Q: What is the target?

A: YfaE, a 2Fe-2S ferredoxin from Enterobacterales. The binder is a nanobody, numbered sequentially rather than by an antibody scheme.

Q: Here is the target sequence: MKAWLRRKNDSKKLEINYQGTTFIGNNQQILLEQLEMQGLRIPYSCRAGICGACRLTLESGEVSPLKASAIGKDGTVLACSCIPSSDVVLG

And the starting nanobody: QVQLVEYGGGSVQAGGYLRLSCVASGSDSSLIWTGWYRQAPGKERELVASILGDGGTDYADSVKGRFTISRDNAKNTVYLQMNSLKPEDTAVYYCAALAASRNYYLYWGQGTQVTVSS

This is the structural model for those sequences.
Amino acid sequence: MKAWLRRKNDSKKLEINYQGTTFIGNNQQILLEQLEMQGLRIPYSCRAGICGACRLTLESGEVSPLKASAIGKDGTVLACSCIPSSDVVLG
Amino acid sequence: QVQLVEYGGGSVQAGGYLRLSCVASGSDSSLIWTGWYRQAPGKERELVASILGDGGTDYADSVKGRFTISRDNAKNTVYLQMNSLKPEDTAVYYCAALAASRNYYLYWGQGTQVTVSS
Repeated sequence: MKAWLRRKNDSKKLEINYQGTTFIGNNQQILLEQLEMQGLRIPYSCRAGICGACRLTLESGEVSPLKASAIGKDGTVLACSCIPSSDVVLG
Repeated sequence: QVQLVEYGGGSVQAGGYLRLSCVASGSDSSLIWTGWYRQAPGKERELVASILGDGGTDYADSVKGRFTISRDNAKNTVYLQMNSLKPEDTAVYYCAALAASRNYYLYWGQGTQVTVSS
């Protein structure tokens, strides 16, 4: 196993900015869960990425989607169906 | 704690096929989602295919009709059948699985190399 592959798959801390509020998150838990752990109220209905209620604008950064529709062509992501993979800025 | 190990990577000529296996082990509770990602050098990691605990599947457009994800619950194994392979499929393939018991925690495997020569 190559060292750089381990670093990409290892748990790491990263910065999450949501509408101007920044906190330390991680690359291991669903984005919606991390926002809710900070007391932020994000709409959701199904938590499975079906209804689209958890859609947020991804202003910068990358996420690992859990389904193809979790990343919108319009620069949005479904918070309930993706995991941050870098520092992210969300609108 | 869940450990995921990928098997079945290797080198193959274009038009060929490979079958990847993702074997899950550990004491964590049920996995509600398992997926395959891939990452080519210089590119971002992308979701290839996924399967829900209830059997629902999802595929990236680039692999629809060529790749099939499936699960064998008795063996705690998820498979990715890759047919009609193209050089563009060359990447490290990673298995990942989501555990609801740890507040939707995502576990990752270590990756397996797939190389498709023209």

Where do they meet?

A: The site spans the target's N-terminal helix, the stretch from Gln28 to Glu33, the segment from Glu62 to Ala68, and Ile83. The binder's CDR3 covers the Gln28 stretch, while CDR1, CDR2 and framework residues line the region around target Leu66. All structures and outcomes here come from comparing computed models, not from measurement.

Q: The first candidate is Y104M. Binder Tyr104, in CDR3, rests against target Ile30 and Glu33. What happens?

A: Computed binding stays about level, so the starting design remains the incumbent. Methionine touches Glu33 but not Ile30, and binder Tyr105 loses its hydrogen bond to target Gln28. The aromatic ring seems dispensable.

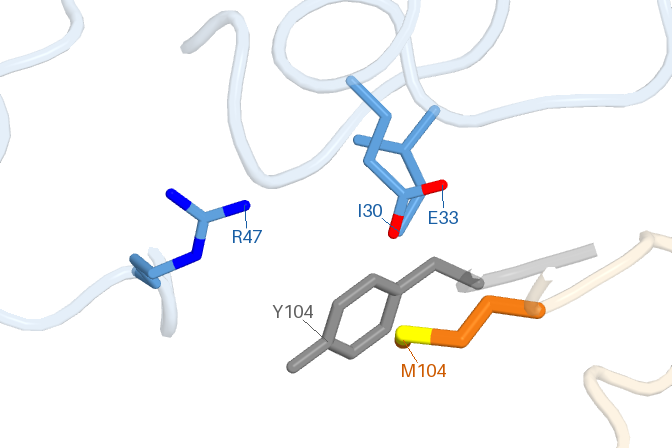
Y104M beside target Ile30, Glu33 and Arg47, with the old side chain gray, the new one orange and target residues blue. Each close-up shows one of several predicted models, with close polar atoms joined by dashes; the text goes by what most predictions agree on, which may be fewer bonds.

Q: What about S50Q+R102K+Y104F+Y105N? Ser50 in CDR2 grazes target Leu66, and Arg102 in CDR3 grazes target Gln29. Tyr104 is as before, and Tyr105 lies along target Gln28 and Gln29, hydrogen-bonding to the former.

A: It comes out behind in the prediction. No reliable pose emerges, so no single mutation can be blamed.

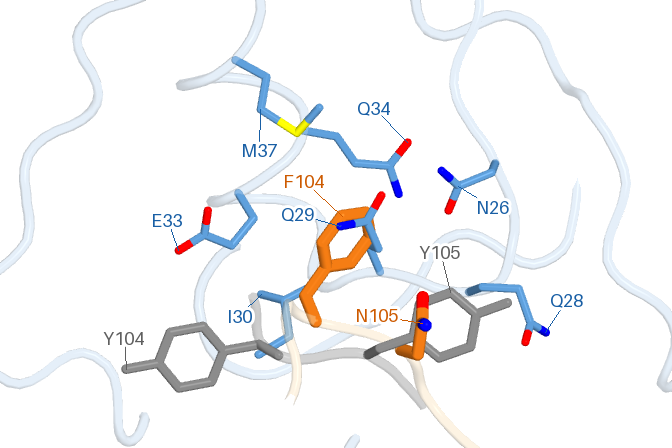
Y104F and Y105N laid onto the incumbent's pose, near target Gln28, Gln29, Ile30 and Glu33.

Q: And L106T? Leu106, in CDR3, pairs its backbone with that of target Gln28 and leans on target Ile83.

A: The prediction hardly moves, and the incumbent stays. Threonine keeps both interactions and adds a hydrogen bond to the Gln28 backbone, while binder Tyr104 slips off target Glu33. Gain and loss may cancel.

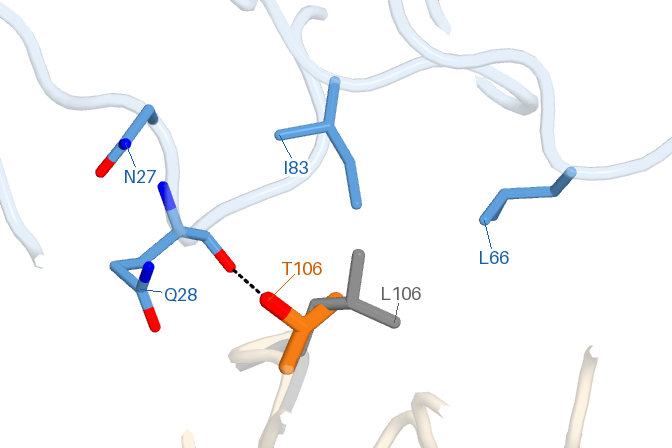
L106T near target Gln28, Leu66 and Ile83.

Q: Next is D58F+L98V+N103K+Y105H. Asp58 in CDR2 touches target Lys67 and hydrogen-bonds to the backbone of target Ala68. In CDR3, Leu98 meets target Ile30, Asn103 meets target Glu33, and Tyr105 covers target Gln28 and Gln29.

A: This is expected to be a weaker binder, and its placement is uncertain. Phenylalanine cannot make aspartate's side-chain hydrogen bond, which is one possible cause among several.

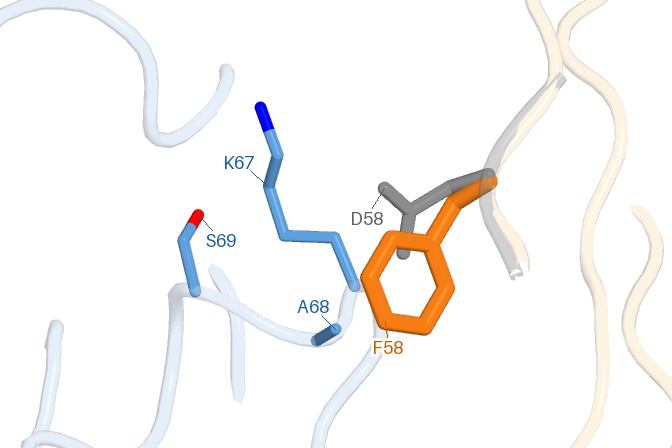
D58F superimposed on the incumbent's pose, beside target Lys67, Ala68 and Ser69.

Q: How does S50G+Y104Q+Y105I+L106T fare? It alters the light contact with target Leu66 and the CDR3 run facing target Gln28, Gln29, Ile30, Glu33 and Ile83.

A: Computed binding goes down, with no dependable pose. L106T is tolerated alone, which points to the other mutations or to the combination.

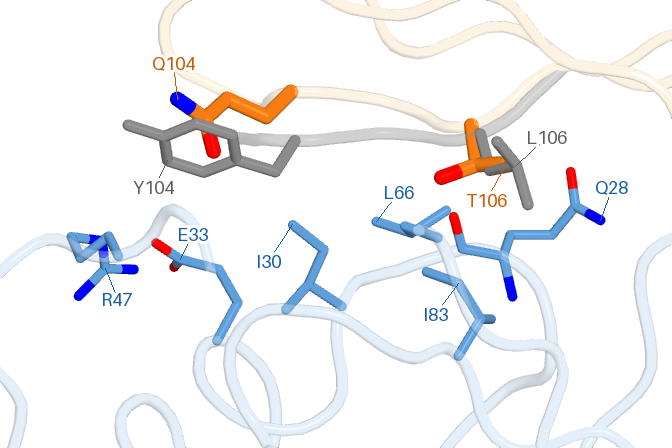
Y104Q and L106T laid onto the incumbent's pose, near target Gln28, Ile30, Glu33 and Ile83.

Q: W33V+Y104L+Y105L+L106T changes that same run, plus Trp33 in CDR1, which lies against target Leu66 and hydrogen-bonds to its backbone.

A: The set is predicted to destabilize the complex, and the binder finds no settled position. Valine lacks tryptophan's ring NH, though that effect cannot be separated from the CDR3 changes.

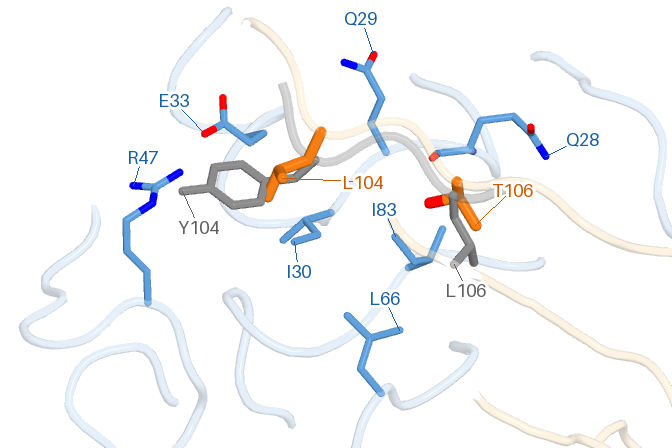
Y104L and L106T superimposed on the incumbent's pose, near target Gln28, Ile30, Glu33 and Ile83.

Q: What does Y104R do, replacing the tyrosine against target Ile30 and Glu33?

A: Computed binding goes up sharply, making this the new incumbent. Arg104 forms a salt bridge with Glu33. Binder Leu98 gains contact with target Leu66, while Tyr105 loses its hydrogen bond to target Gln28. Methionine reaches Glu33 without benefit, so the positive charge probably makes the difference.

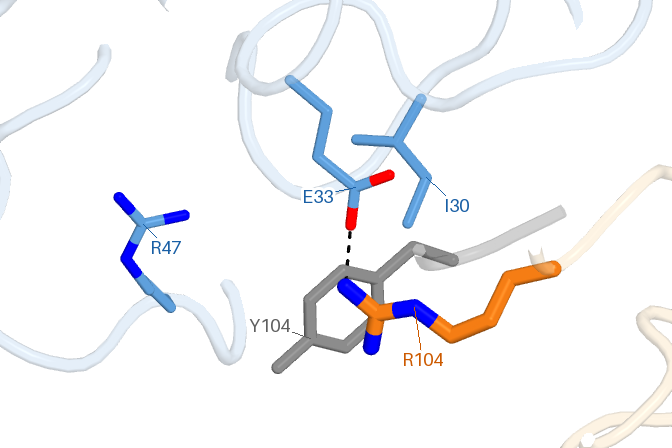
Y104R with target Ile30, Glu33 and Arg47.

Q: Building on that, G53S+Y105L? Gly53 in CDR2 has no lasting target contact, and Tyr105 still lies along target Gln28 and Gln29.

A: The pair comes out ahead in the prediction, and both mutations carry forward. Leucine covers the same glutamines, and Ser53 makes no consistent contact. With tyrosine's hydrogen bond already gone, an aliphatic side chain may suffice, but the contacts don't explain the gain.

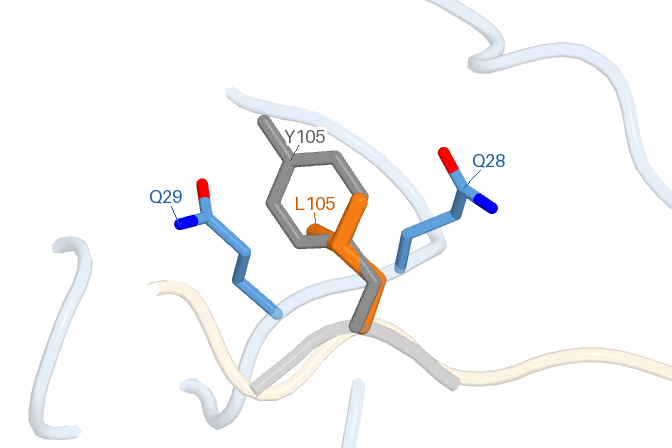
Y105L against target Gln28 and Gln29.

Q: Then S50K+L105F, at the serine brushing target Leu66 and the leucine over target Gln28 and Gln29?

A: It is expected to be a much weaker binder, with no trustworthy pose. Lysine would bring bulk and positive charge near target Lys67, a plausible cost, although the phenylalanine may contribute.

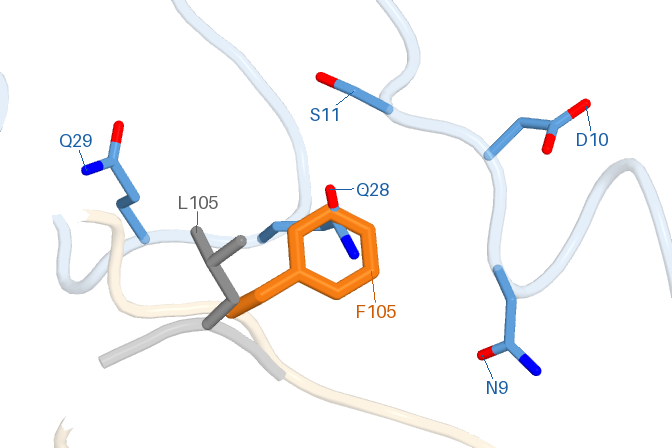
L105F laid onto the incumbent's pose, near target Asn9, Gln28 and Gln29.

Q: Consider N103A+L106W. Asn103 now only skims target Gln29 and Glu33. Leu106 hydrogen-bonds through its backbone to target Gln28 and nestles against that residue and target Ile83.

A: Computed binding goes down. Yet the Ala103 backbone bonds to Gln29, and Trp106 keeps leucine's interactions while also reaching target Leu66. Binder Tyr37 leaves target Ser64, and binder Glu44 moves away from the like-charged target Glu62. The large ring may nudge the framework, but the cause is unclear.

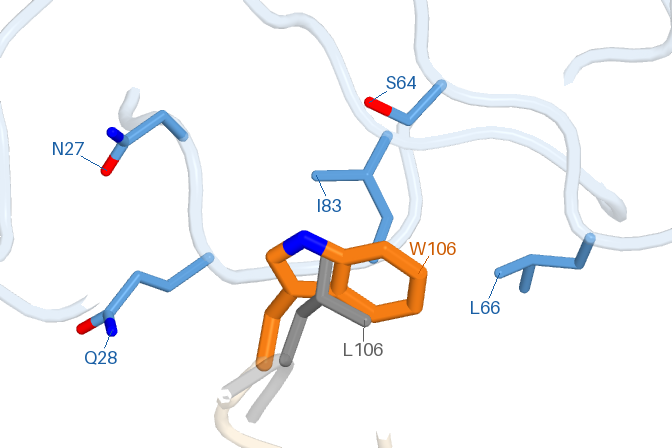
L106W among target Gln28, Ser64, Leu66 and Ile83.

Q: What about W33I alone, at the tryptophan that touches target Leu66 and bonds to its backbone?

A: It is predicted to destabilize the complex. Isoleucine still touches Leu66 but cannot supply the hydrogen bond. Binder Leu47 loses target Pro65 and Leu66, and Tyr37 loses target Ser64, while Glu44 and Asp58 gain contact with target Glu62 and Ala68, respectively. Tryptophan likely helps seat this face of the incumbent.

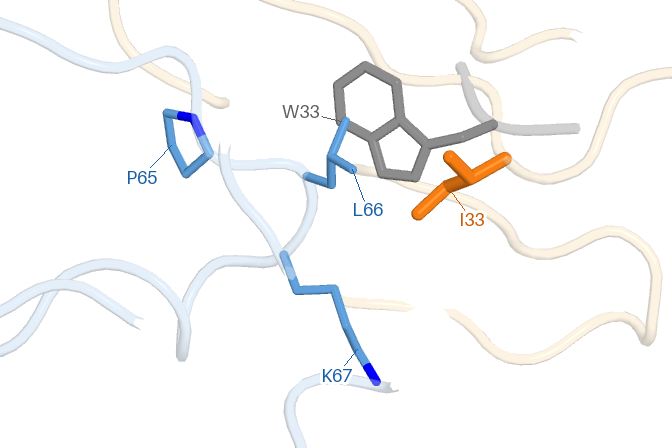
W33I beside target Pro65, Leu66 and Lys67.

Q: And L106D+Y107H? Leu106 holds target Gln28 and Ile83, while its CDR3 neighbor Tyr107 lightly touches target Asn9 and Gln28.

A: This candidate comes out far behind in the prediction. The pose shifts: Asp106 merely touches Gln28, His107 has no stable partner, and binder Leu105 takes over the backbone pairing and the Ile83 contact. Arg104 loses its salt bridge, though Asn103 now hydrogen-bonds to target Glu33. A carboxylate probably sits poorly against hydrophobic Ile83, displacing the loop.

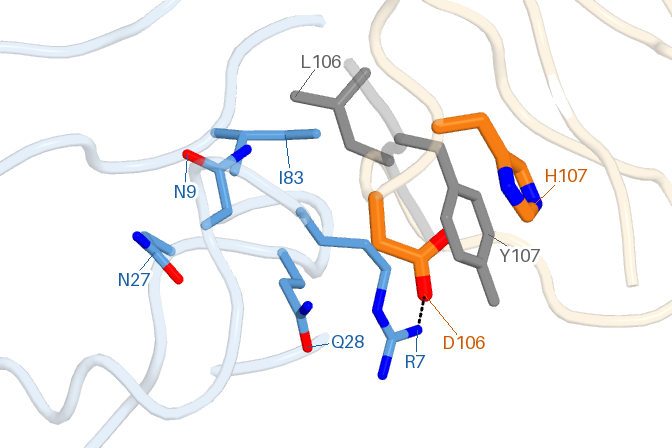
L106D and Y107H near target Asn9, Gln28 and Ile83.

Q: How about S50R by itself, where serine just reaches target Leu66?

A: Computed binding goes down steeply, and no convincing pose remains. As with lysine, a long cationic side chain may crowd the site and repel target Lys67.

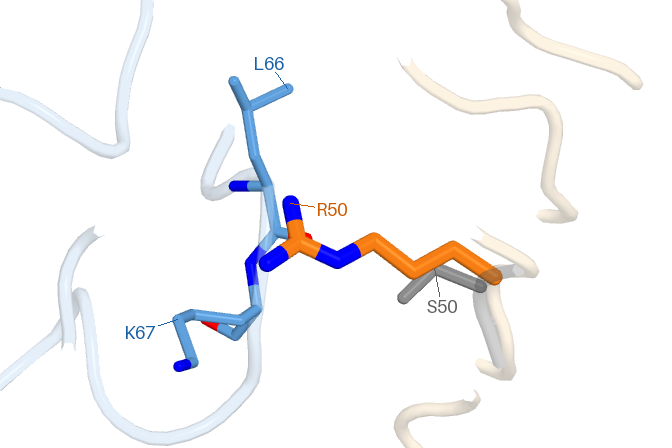
S50R superimposed on the incumbent's pose, beside target Leu66 and Lys67.

Q: R104N+L105F+L106E+Y107Q rewrites the residues that bridge to target Glu33, cover target Gln28 and Gln29, lean on target Ile83 and graze target Asn9. The result?

A: It is predicted to destabilize the complex greatly. In a shifted pose, Asn104 only brushes Gln28, Phe105 meets Gln28 and Ile83, Glu106 disengages, and Gln107 touches Asn9. Binder Arg102 takes up a salt bridge with Glu33, without rescuing the design. Again an acid at 106 accompanies a displaced loop, though it is not tested alone.

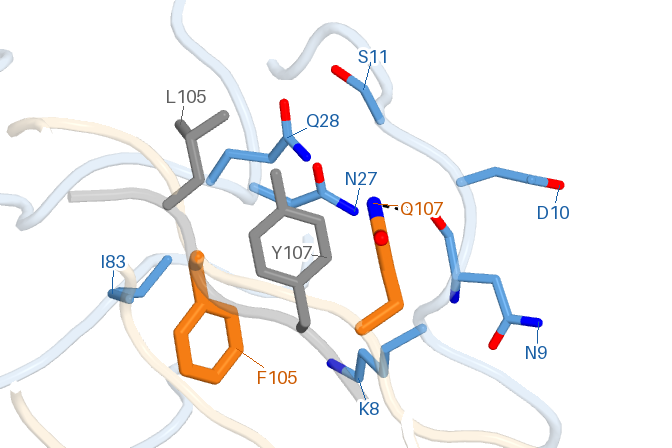
L105F and Y107Q near target Asn9, Gln28 and Ile83.

Q: What of S50Y+L98I? Ser50 grazes target Leu66, and Leu98 now rests on it.

A: The pair is expected to bind more weakly. Ile98 keeps the Leu66 contact. Tyr50 reaches target Lys67, while binder Asp58 loses both Lys67 and its hydrogen bond to target Ala68, suggesting that the ring displaces a useful neighbor.

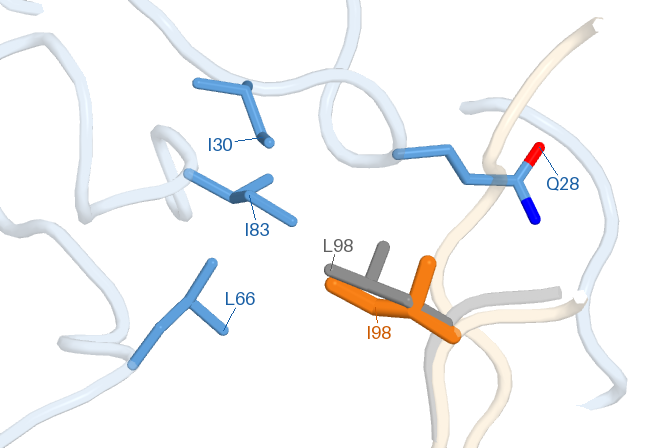
L98I among target Gln28, Ile30, Leu66 and Ile83.

Q: Now S29F+D54G+T57P+A99V, with Ser29 in CDR1, Asp54 and Thr57 in CDR2, and Ala99 in CDR3. None consistently touches the target.

A: The set is predicted to stabilize the complex and becomes the incumbent. The new residues make no lasting contact either, and binder Tyr37 and Leu47 lose their contacts with target Ser64 and Leu66, respectively. Glycine and proline could alter loop shape, but the interface offers no explanation.

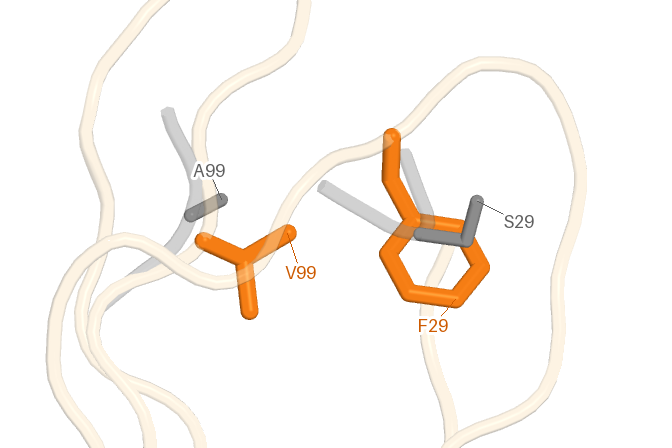
S29F and A99V, with the old binder laid onto the new pose and no target residue close enough to draw.

Q: And W33I+G56D+A100Y+N103S? Trp33 still bonds to and touches target Leu66. Gly56 in CDR2, and Ala100 and Asn103 in CDR3, have no regular partners here.

A: Computed binding is essentially unchanged, so the incumbent stands. Ile33 touches Leu66 without the hydrogen bond, and the other new residues stay unengaged. Binder Leu47 trades target Pro65 for Ala68, and Asp58 leaves target Lys67. Since W33I alone is unfavorable earlier, its companions or the changed background may compensate.

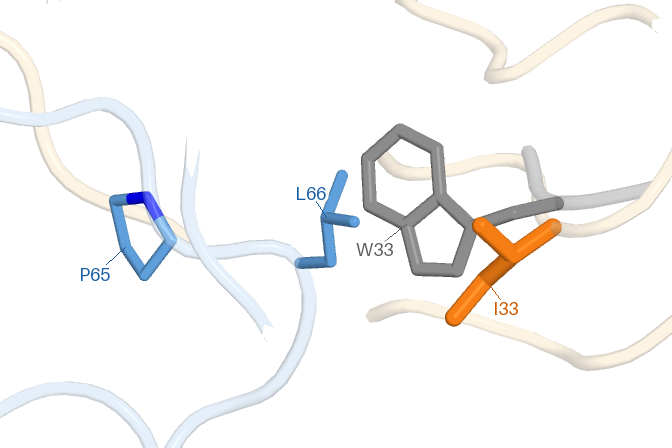
W33I beside target Pro65 and Leu66.

Q: Which design is best overall?

A: The one carrying S29F+G53S+D54G+T57P+A99V+Y104R+Y105L. It is expected to be a much stronger binder than the start, although its modelled interface is only moderately confident.

Its sequence is: QVQLVEYGGGSVQAGGYLRLSCVASGSDFSLIWTGWYRQAPGKERELVASILSGGGPDYADSVKGRFTISRDNAKNTVYLQMNSLKPEDTAVYYCAALVASRNRLLYWGQGTQVTVSS

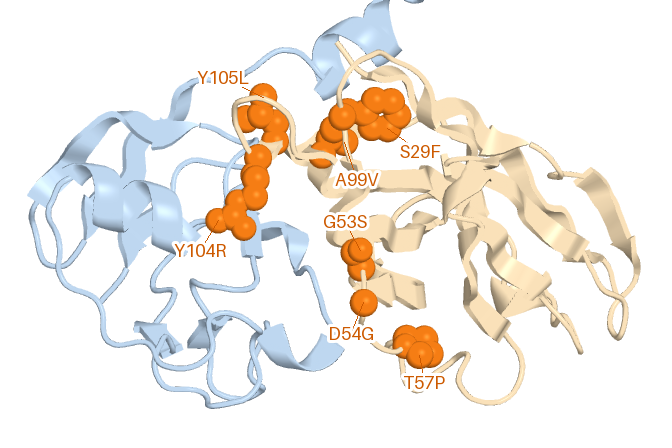
The final complex, with the target pale blue, the binder pale orange and side chains that differ from the start as orange spheres.

Q: What does this target want from a binder?

A: Most clearly, the predictions favor arginine at binder position 104, paired with target Glu33. They also favor a CDR3 backbone bonded to target Gln28, with leucine at 105 over the glutamines and a moderate-sized, uncharged residue at 106 against target Ile83. Binder Leu98 adds hydrophobic contact with target Ile30.

Along target Pro65 to Ala68, the favored design keeps binder Trp33, Tyr37, Ser50 and Asp58 hydrogen-bonded to the target backbone, with Leu47 alongside. Tryptophan is the safer choice at 33, though replaceable in one combination. Binder Tyr107, Trp108 and Gln110 meet the target's N-terminal helix.

The predictions argue against long, positively charged residues at 50 and, less directly, against bulky rings at 50 or 106 and acids at 106. Extra contacts alone promise little, especially when they displace existing ones.